Nanobody designs against a Roseburia DUF4288 protein

The target was the DUF4288 domain-containing protein of Roseburia sp. 1XD42-69, possibly a single domain of it: MKYYHAAPREIMVKIAGEGIIKKSWDGMVYLCKEAVDSCKFLIMRGMKEMSVIEIELDENEVAESYDHSEAFFKCKAYMHNGDIKLTGKERIWDYSFNV

The starting nanobody, numbered sequentially along its chain: QVQLQESGGGLVQAGGSLRLSCAASGGTLSKGIVAWFRQAPGKAREFAAGISWYRGTADYEDSVKGRFTISRDNAKNTMYLQMNSLKPEDTAVYYCAARMIPGQGLPGYPPRQFYWGKGTQVTVSS

Computed backbone of the complex, before any changes:
């Protein structure tokens, strides 16, 4: 299954270059099923420029996040427990939002 | 197509200096995010230094701050890493990497990856 993770462009360079998405303070990496949905939290924080990485994971490696308001963001979020190691072949898009 | 070529590696005694170069073709370094990564034997590759055209700032790994300086020469489309006060733990293969503004992409063209050089060895003897 394909999942998407958004980060500032400079942070995505570090992620791709080190081959790892490091877990957050709560031990989780947050993901979305759609690339644009993964951007919404960053957009709400006032960011306009970001990158999205596509990651292949098994459905049993992720859990749906119920801490995220689906109605407010109009999307579902997923969590991976711990760091995600990359293959180095993941696709990365640059996004710009006019907000 | 973007190609990156590192040069300037070699053997140096502890306390010495080296300057690495990364020449780019097929894209413009001054319109992207460029970085140096390093990989010591048996260790994961790690970020060393980077510079963003978008933010105009340099960023460094804590262990190299004050010793390494990243810079660009836009006329030569080349990035540099000045490494001073070198230590044996700086021994690694150093890679130039960049995400550049695309040249001739079409709508719906495959997502863009950042580009890697082949690496240059830096060895610091005690």

Every structure and every verdict on binding here came from prediction, not measurement.

The first mutant put histidine in place of the binder's Ile33, phenylalanine in place of Ala35 and leucine in place of Arg112. Ile33, in CDR1, had rested against the target's Arg9, Glu10 and Val13, Ala35 had grazed Val13, and Arg112, in CDR3, had shared a backbone hydrogen bond with the target's Ile92. The combination was computed to be unfavorable. No reliable pose emerged, so no single edit could be blamed.

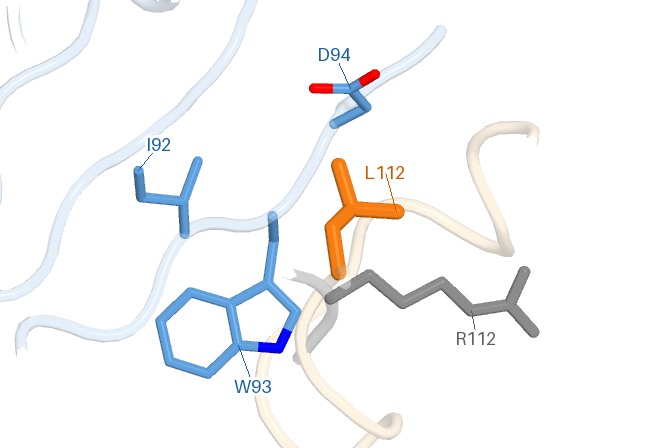
Leucine in place of Arg112 near the target's Ile92, Trp93 and Asp94, with the old side chain gray, the new one orange and target residues blue. Only one of the repeated predictions is pictured each time, with dashes for its possible hydrogen bonds; the description keeps to bonds found in a majority of the models.

Next came valine in place of Arg112 alone, at the same backbone link to the target's Ile92. This was computed to be strongly favorable, and the mutant became the incumbent. Val112 kept the link and also nestled against the target's Ile92, Trp93 and Asp94, although the binder's Tyr54 lost a hydrogen bond to the target's Arg9. Valine is compact and favors an extended backbone, which probably suited pairing with a target strand.

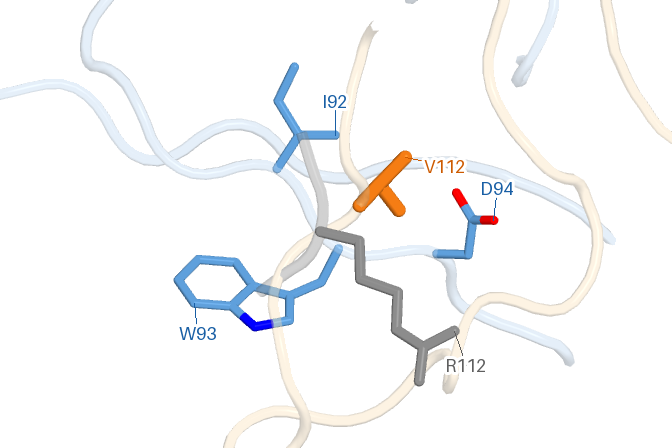
Valine in place of Arg112, with the target's Ile92, Trp93 and Asp94.

Two CDR3 edits followed: leucine in place of Pro111, which lay against the target's Arg91 and Trp93, and tyrosine in place of Phe114, which now touched the target's Val13. The pair was computed to be unfavorable. Leu111 retained only Trp93, while Tyr114 reached the target's Val13, Ala16 and Ile92. The binder's Pro110 gained a backbone bond to the target's Asp94, but its Tyr109 lost one to Trp93, suggesting that the loop had shifted.

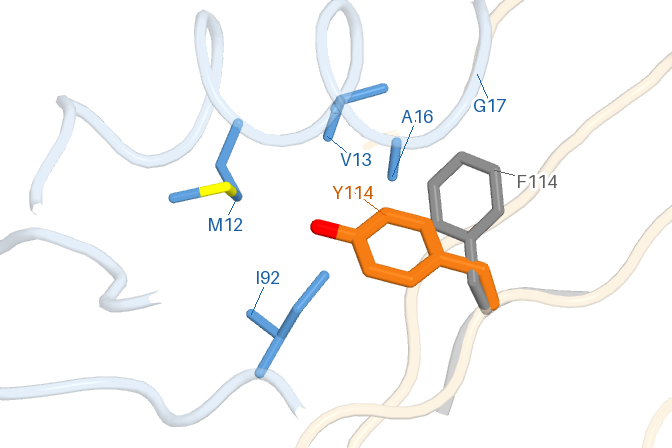
Tyrosine in place of Phe114 among the target's Val13, Ala16 and Ile92.

Aspartate in place of Lys31 reversed a CDR1 charge that had no lasting contact with the target. The edit was computed to be neutral. Asp31 made no lasting contact either, so the charge probably lay too far away to matter.

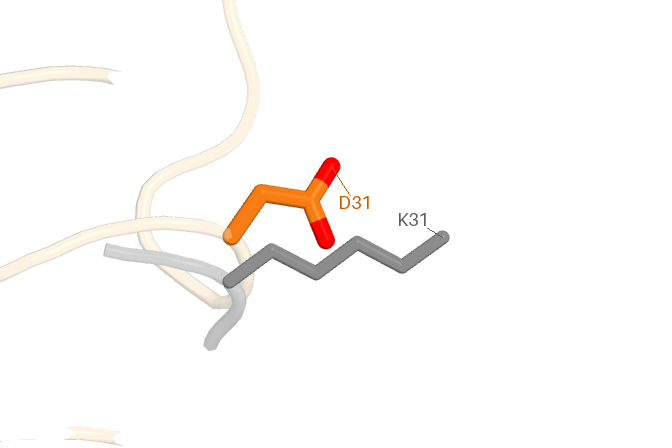
Aspartate in place of Lys31, with no target residue near enough to draw.

Threonine in place of Gln104 shortened a CDR3 side chain that only brushed the target's Asp94. The computed result was essentially unchanged. Threonine brushed the same residue, apparently contributing as little as glutamine.

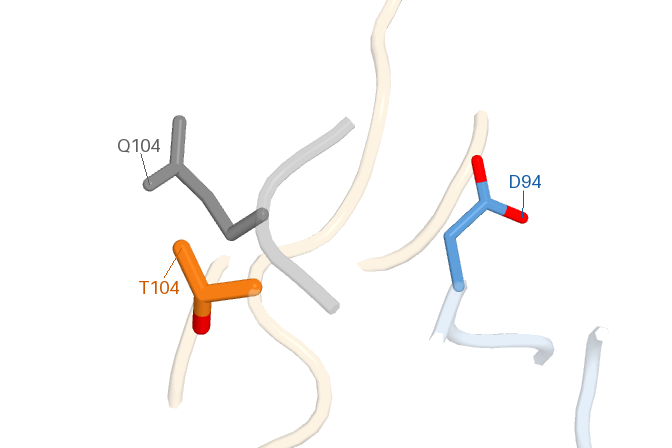
Threonine in place of Gln104 beside the target's Asp94.

Another mutant carried phenylalanine in place of Gly103 and tryptophan in place of Phe114, which had respectively skimmed the target's Asp94 and touched its Val13. It was computed to be strongly unfavorable. Phe103 found no stable partner, and Trp114 met the target's Val13 and Ala16. The binder's Ile33 lost the target's Arg9 and Glu10, and its Phe37 lost Lys14. The added bulk may have pushed the binder off this helix, though losing a flexible glycine could also have hurt.

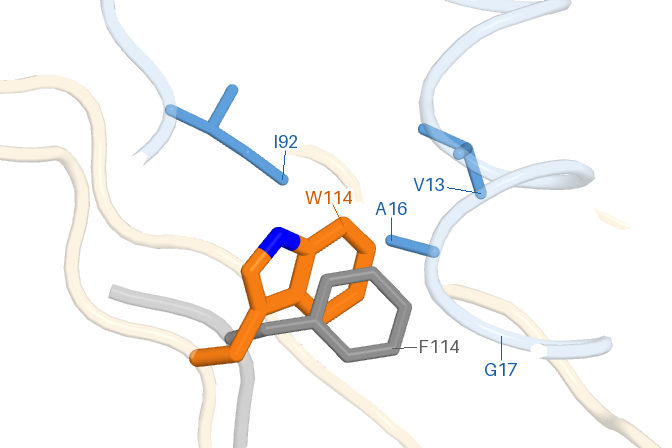
Tryptophan in place of Phe114 near the target's Val13, Ala16 and Ile92.

Leucine in place of Pro111, beside the target's Arg91 and Trp93, was then tried alone. It was computed to be neutral. Leucine kept both contacts, and the binder's Tyr109 again lost its bond to Trp93. That pointed to Tyr114, alone or in combination, as the likelier liability in the earlier pair.

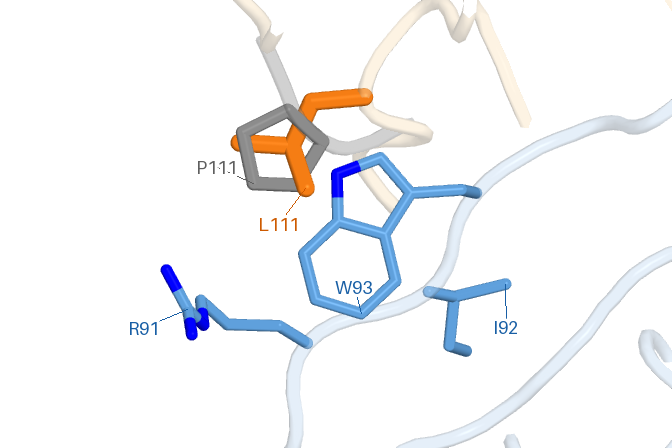
Leucine in place of Pro111, with the target's Arg91, Ile92 and Trp93.

Tyrosine in place of Ile33 enlarged the residue lying against the target's Arg9, Glu10 and Val13. The computed effect was unfavorable. Tyr33 kept Glu10 and Val13 but not Arg9, and the binder's Ser52 and Arg55 stopped nestling against Glu10, Ser52 also losing its hydrogen bond. The ring probably crowded these CDR2 neighbors.

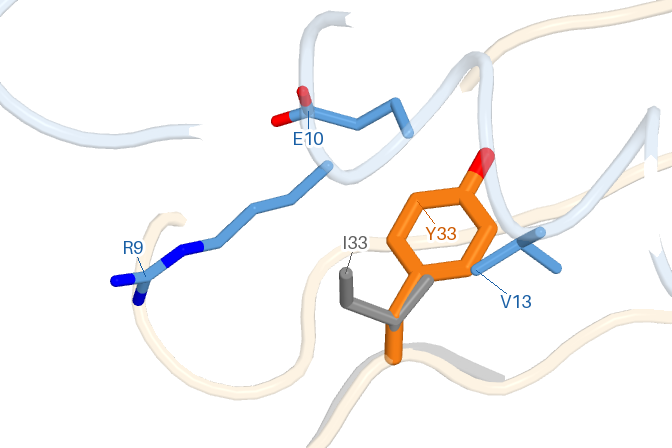
Tyrosine in place of Ile33 facing the target's Arg9, Glu10 and Val13.

A triple mutant had histidine in place of Tyr54, tryptophan in place of Pro111 and tryptophan in place of Phe114. On the target, Tyr54 had grazed Arg9 and Glu10, Pro111 had met Arg91 and Trp93, and Phe114 had met Val13. Together the edits were computed to be strongly unfavorable. The complex could not be modelled with confidence, leaving excess bulk a plausible but untested cause.

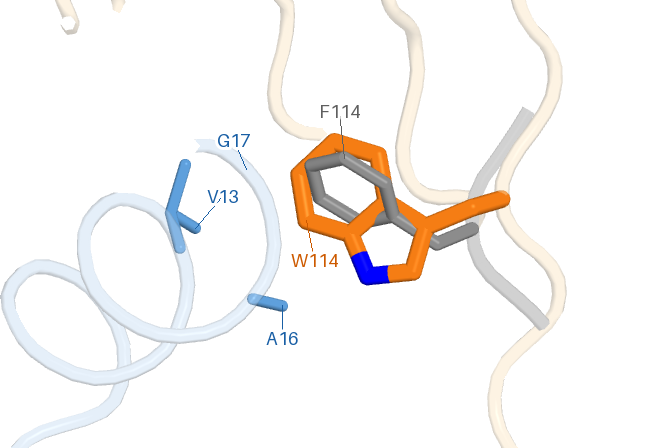
Tryptophan in place of Phe114, with the target's Val13, Ala16 and Gly17.

Lysine in place of Pro107 altered a CDR3 residue resting on the target's Tyr95. This was computed to make little difference. The lysine lay against the target's Trp93 instead, perhaps trading one aromatic contact for an equivalent one.

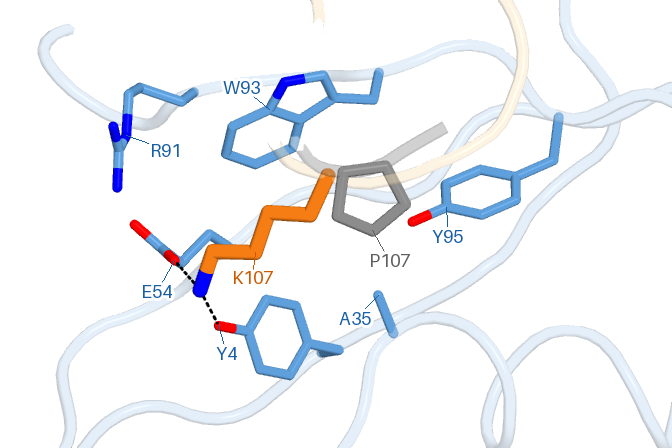
Lysine in place of Pro107 near the target's Arg91, Trp93 and Tyr95.

Alanine in place of Gly105 added a methyl group where the binder's backbone bonded to that of the target's Asp94. The edit was computed to be neutral. The bond disappeared and alanine merely skimmed the target's Ser96, so the bond seemed dispensable.

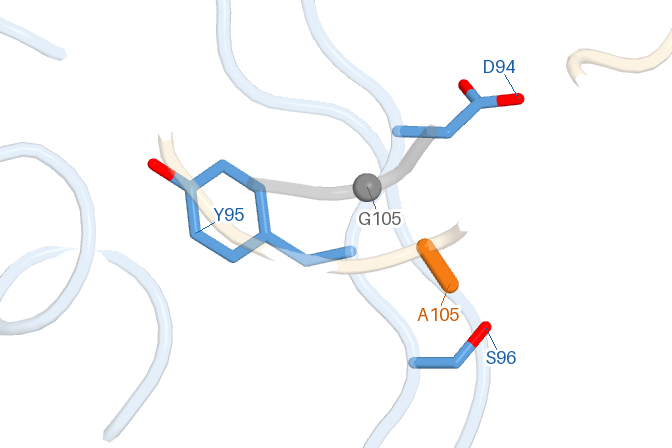
Alanine in place of Gly105 beside the target's Asp94, Tyr95 and Ser96.

With leucine in place of Pro110, the edit fell on a residue in slight contact with the target's Trp93. The prediction hardly moved. Leucine's contact was just as slight, so its hydrophobic surface probably went unused.

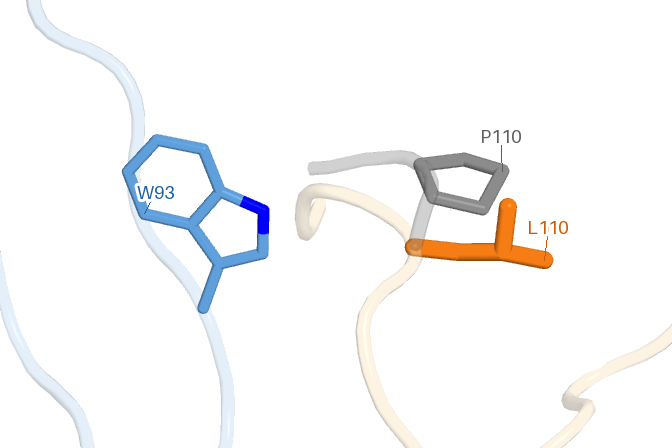
Leucine in place of Pro110 near the target's Trp93.

Leucine in place of Gly105 put a larger side chain at the backbone link to the target's Asp94. It was computed to be neither favorable nor unfavorable. The link again vanished, leaving a glancing contact with Asp94 and reinforcing the impression of a tolerant position.

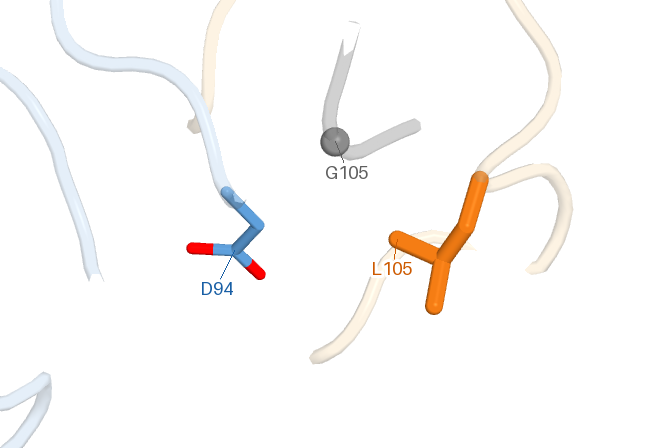
Leucine in place of Gly105 near the target's Asp94, with the old binder laid onto the new pose.

The next mutant combined glutamate in place of Gln104, valine in place of Leu106 and tyrosine in place of Phe114. Gln104 had brushed the target's Asp94, Leu106 had brushed Trp93 through Tyr95, and Phe114 had touched Val13. The set was computed to be unfavorable. Glu104 nevertheless formed a salt bridge with the target's Arg9 and a hydrogen bond to Ser96, while Val106 lost touch and Tyr114 again met Val13, Ala16 and Ile92. Tyr114 was the recurring suspect, perhaps because its hydroxyl suited that nonpolar patch poorly, but it was never tested alone.

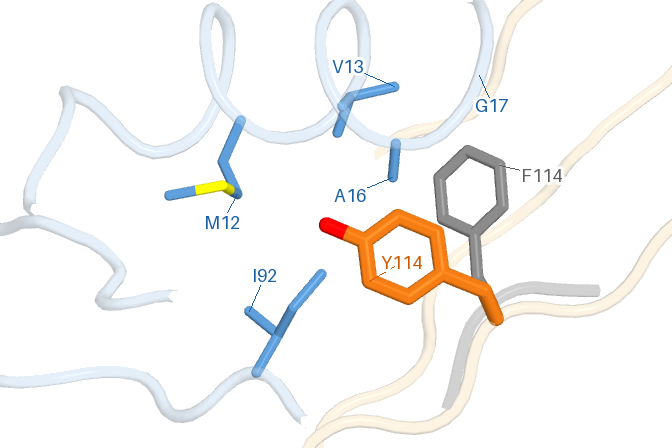
Tyrosine in place of Phe114, with the target's Met12, Val13, Ala16 and Ile92.

Alanine in place of Gly32 came with tyrosine in place of Asp59. Gly32, in CDR1, had no regular target contact, and Asp59, in CDR2, formed a salt bridge with the target's Lys14. This mutant was computed to be favorable and became the incumbent. Ala32 stayed clear of the target, while Tyr59 lay against the target's Glu10 and hydrogen-bonded to its backbone. The binder's Glu61 took over the bridge to Lys14, though it sat near the like-charged target Glu18. Tyrosine offered the more visible explanation, but alanine might have steadied its loop.

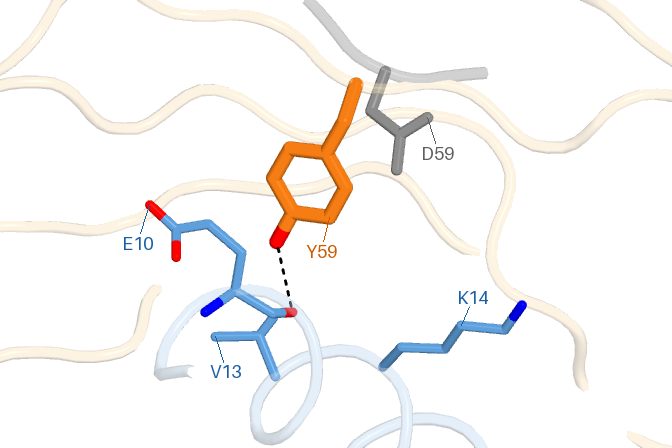
Tyrosine in place of Asp59 beside the target's Glu10, Val13 and Lys14.

Phenylalanine in place of Ile33, phenylalanine in place of Tyr109 and lysine in place of Pro111 were tried together. On the target, Ile33 had contacted Arg9 and Val13, Tyr109 had made a backbone hydrogen bond with Trp93, and Pro111 had touched Arg91 and Trp93. The result was computed to be strongly unfavorable. No dependable pose was found. A ring at position 33 had been unfavorable before, but the other edits could not be cleared.

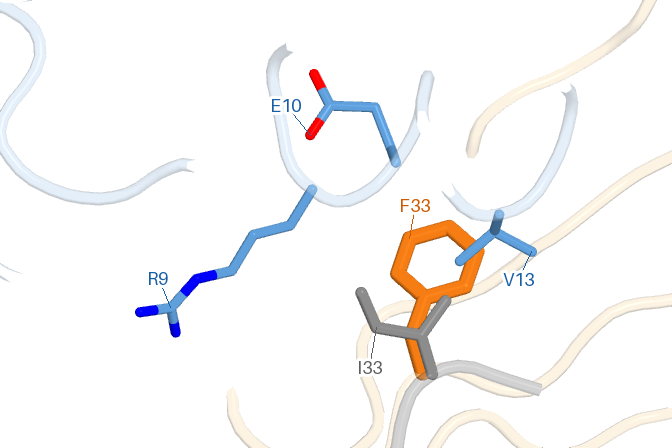
Phenylalanine in place of Ile33, with the target's Arg9, Glu10 and Val13.

Another CDR3 mutant had phenylalanine in place of Arg99, asparagine in place of Gly108 and methionine in place of Phe114. Arg99 had touched the target's Val13 and formed a salt bridge with Asp94, but sat near the like-charged Arg9. Gly108 had no persistent contact, and Phe114 now touched the target's Val13, Ala16 and Ile92. These edits were computed to be favorable and passed into the incumbent. Phe99 settled against the target's Met12, Val13 and Ile92, Asn108 hydrogen-bonded to the side chain and backbone of Asp94, and Met114 touched only Ala16. Elsewhere, the binder's Arg55 and Glu61 lost their salt bridges to the target's Glu10 and Lys14. Plausibly Phe99 filled the nonpolar patch and removed a repulsion, methionine left it room, and asparagine took over Asp94, though no edit was isolated.

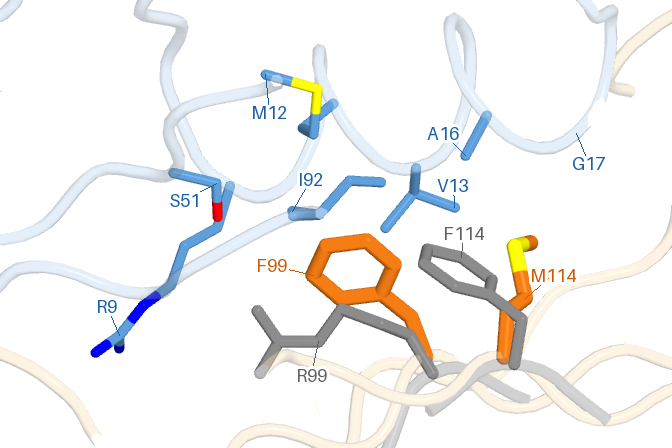
Phenylalanine in place of Arg99 and methionine in place of Phe114, near the target's Met12, Val13, Ala16 and Ile92.

Arginine in place of Pro110 introduced a charge where proline had just grazed the target's Trp93. It was computed to be neutral, and the incumbent stood. Arg110 made a backbone bond with the target's Asp94, but the binder's Leu106 left the target's Tyr95 and Phe97, so gains and losses may have cancelled.

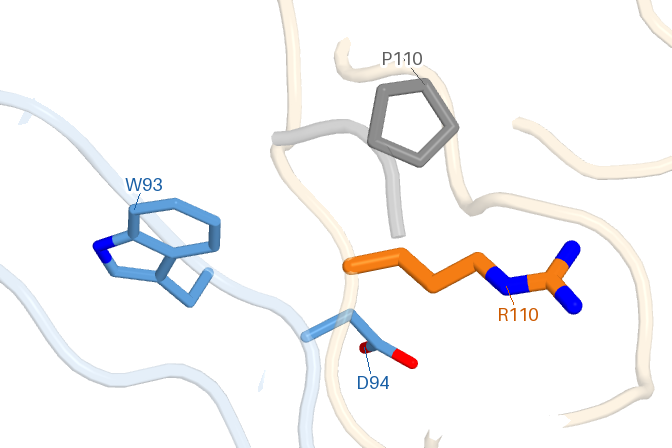
Arginine in place of Pro110 near the target's Trp93 and Asp94, with the old binder laid onto the new pose.

The best design carried Ala32, Tyr59, Phe99, Asn108, Val112 and Met114. It had a confidently modelled interface and was computed to be far more favorable than the start: QVQLQESGGGLVQAGGSLRLSCAASGGTLSKAIVAWFRQAPGKAREFAAGISWYRGTAYYEDSVKGRFTISRDNAKNTMYLQMNSLKPEDTAVYYCAAFMIPGQGLPNYPPVQMYWGKGTQVTVSS

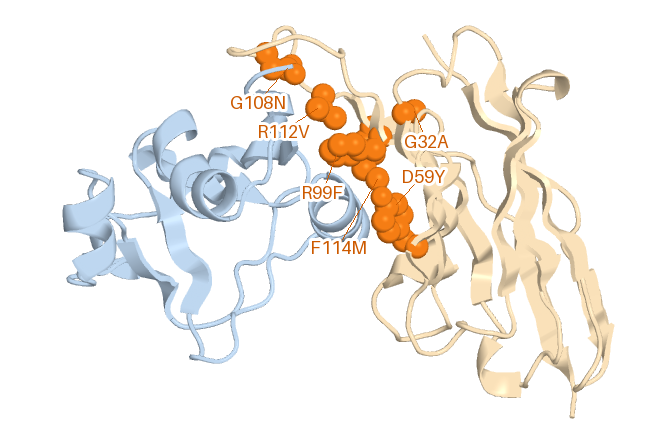
The whole final complex, with the target pale blue, the binder pale orange and the side chains that differ from the start as orange spheres.

The predictions favored a binder spanning the target's helix from Arg9 to Glu18 and its strand around Ile92 to Asp94. The clearest preference was valine at binder position 112, pairing with the target's Ile92 backbone. With less certainty, since they arrived in groups, the predictions favored an aromatic at 99 against the target's Met12, Val13 and Ile92, a flexible methionine at 114 beside Ala16, a hydrogen-bonding amide at 108 for Asp94, and tyrosine at 59 over Glu10. The binder's Ile33 and its framework residues Phe37, Arg45, Phe47 and Trp116 held the helix in the final model.

Rings at binder position 33, and tyrosine or tryptophan at 114, appeared only in unfavorable mutants and looked best avoided. Single edits at 31, 104, 105, 107, 110 and 111 changed little. Overall, the predictions seemed to reward close nonpolar fit and strand pairing more than added bulk or salt bridges.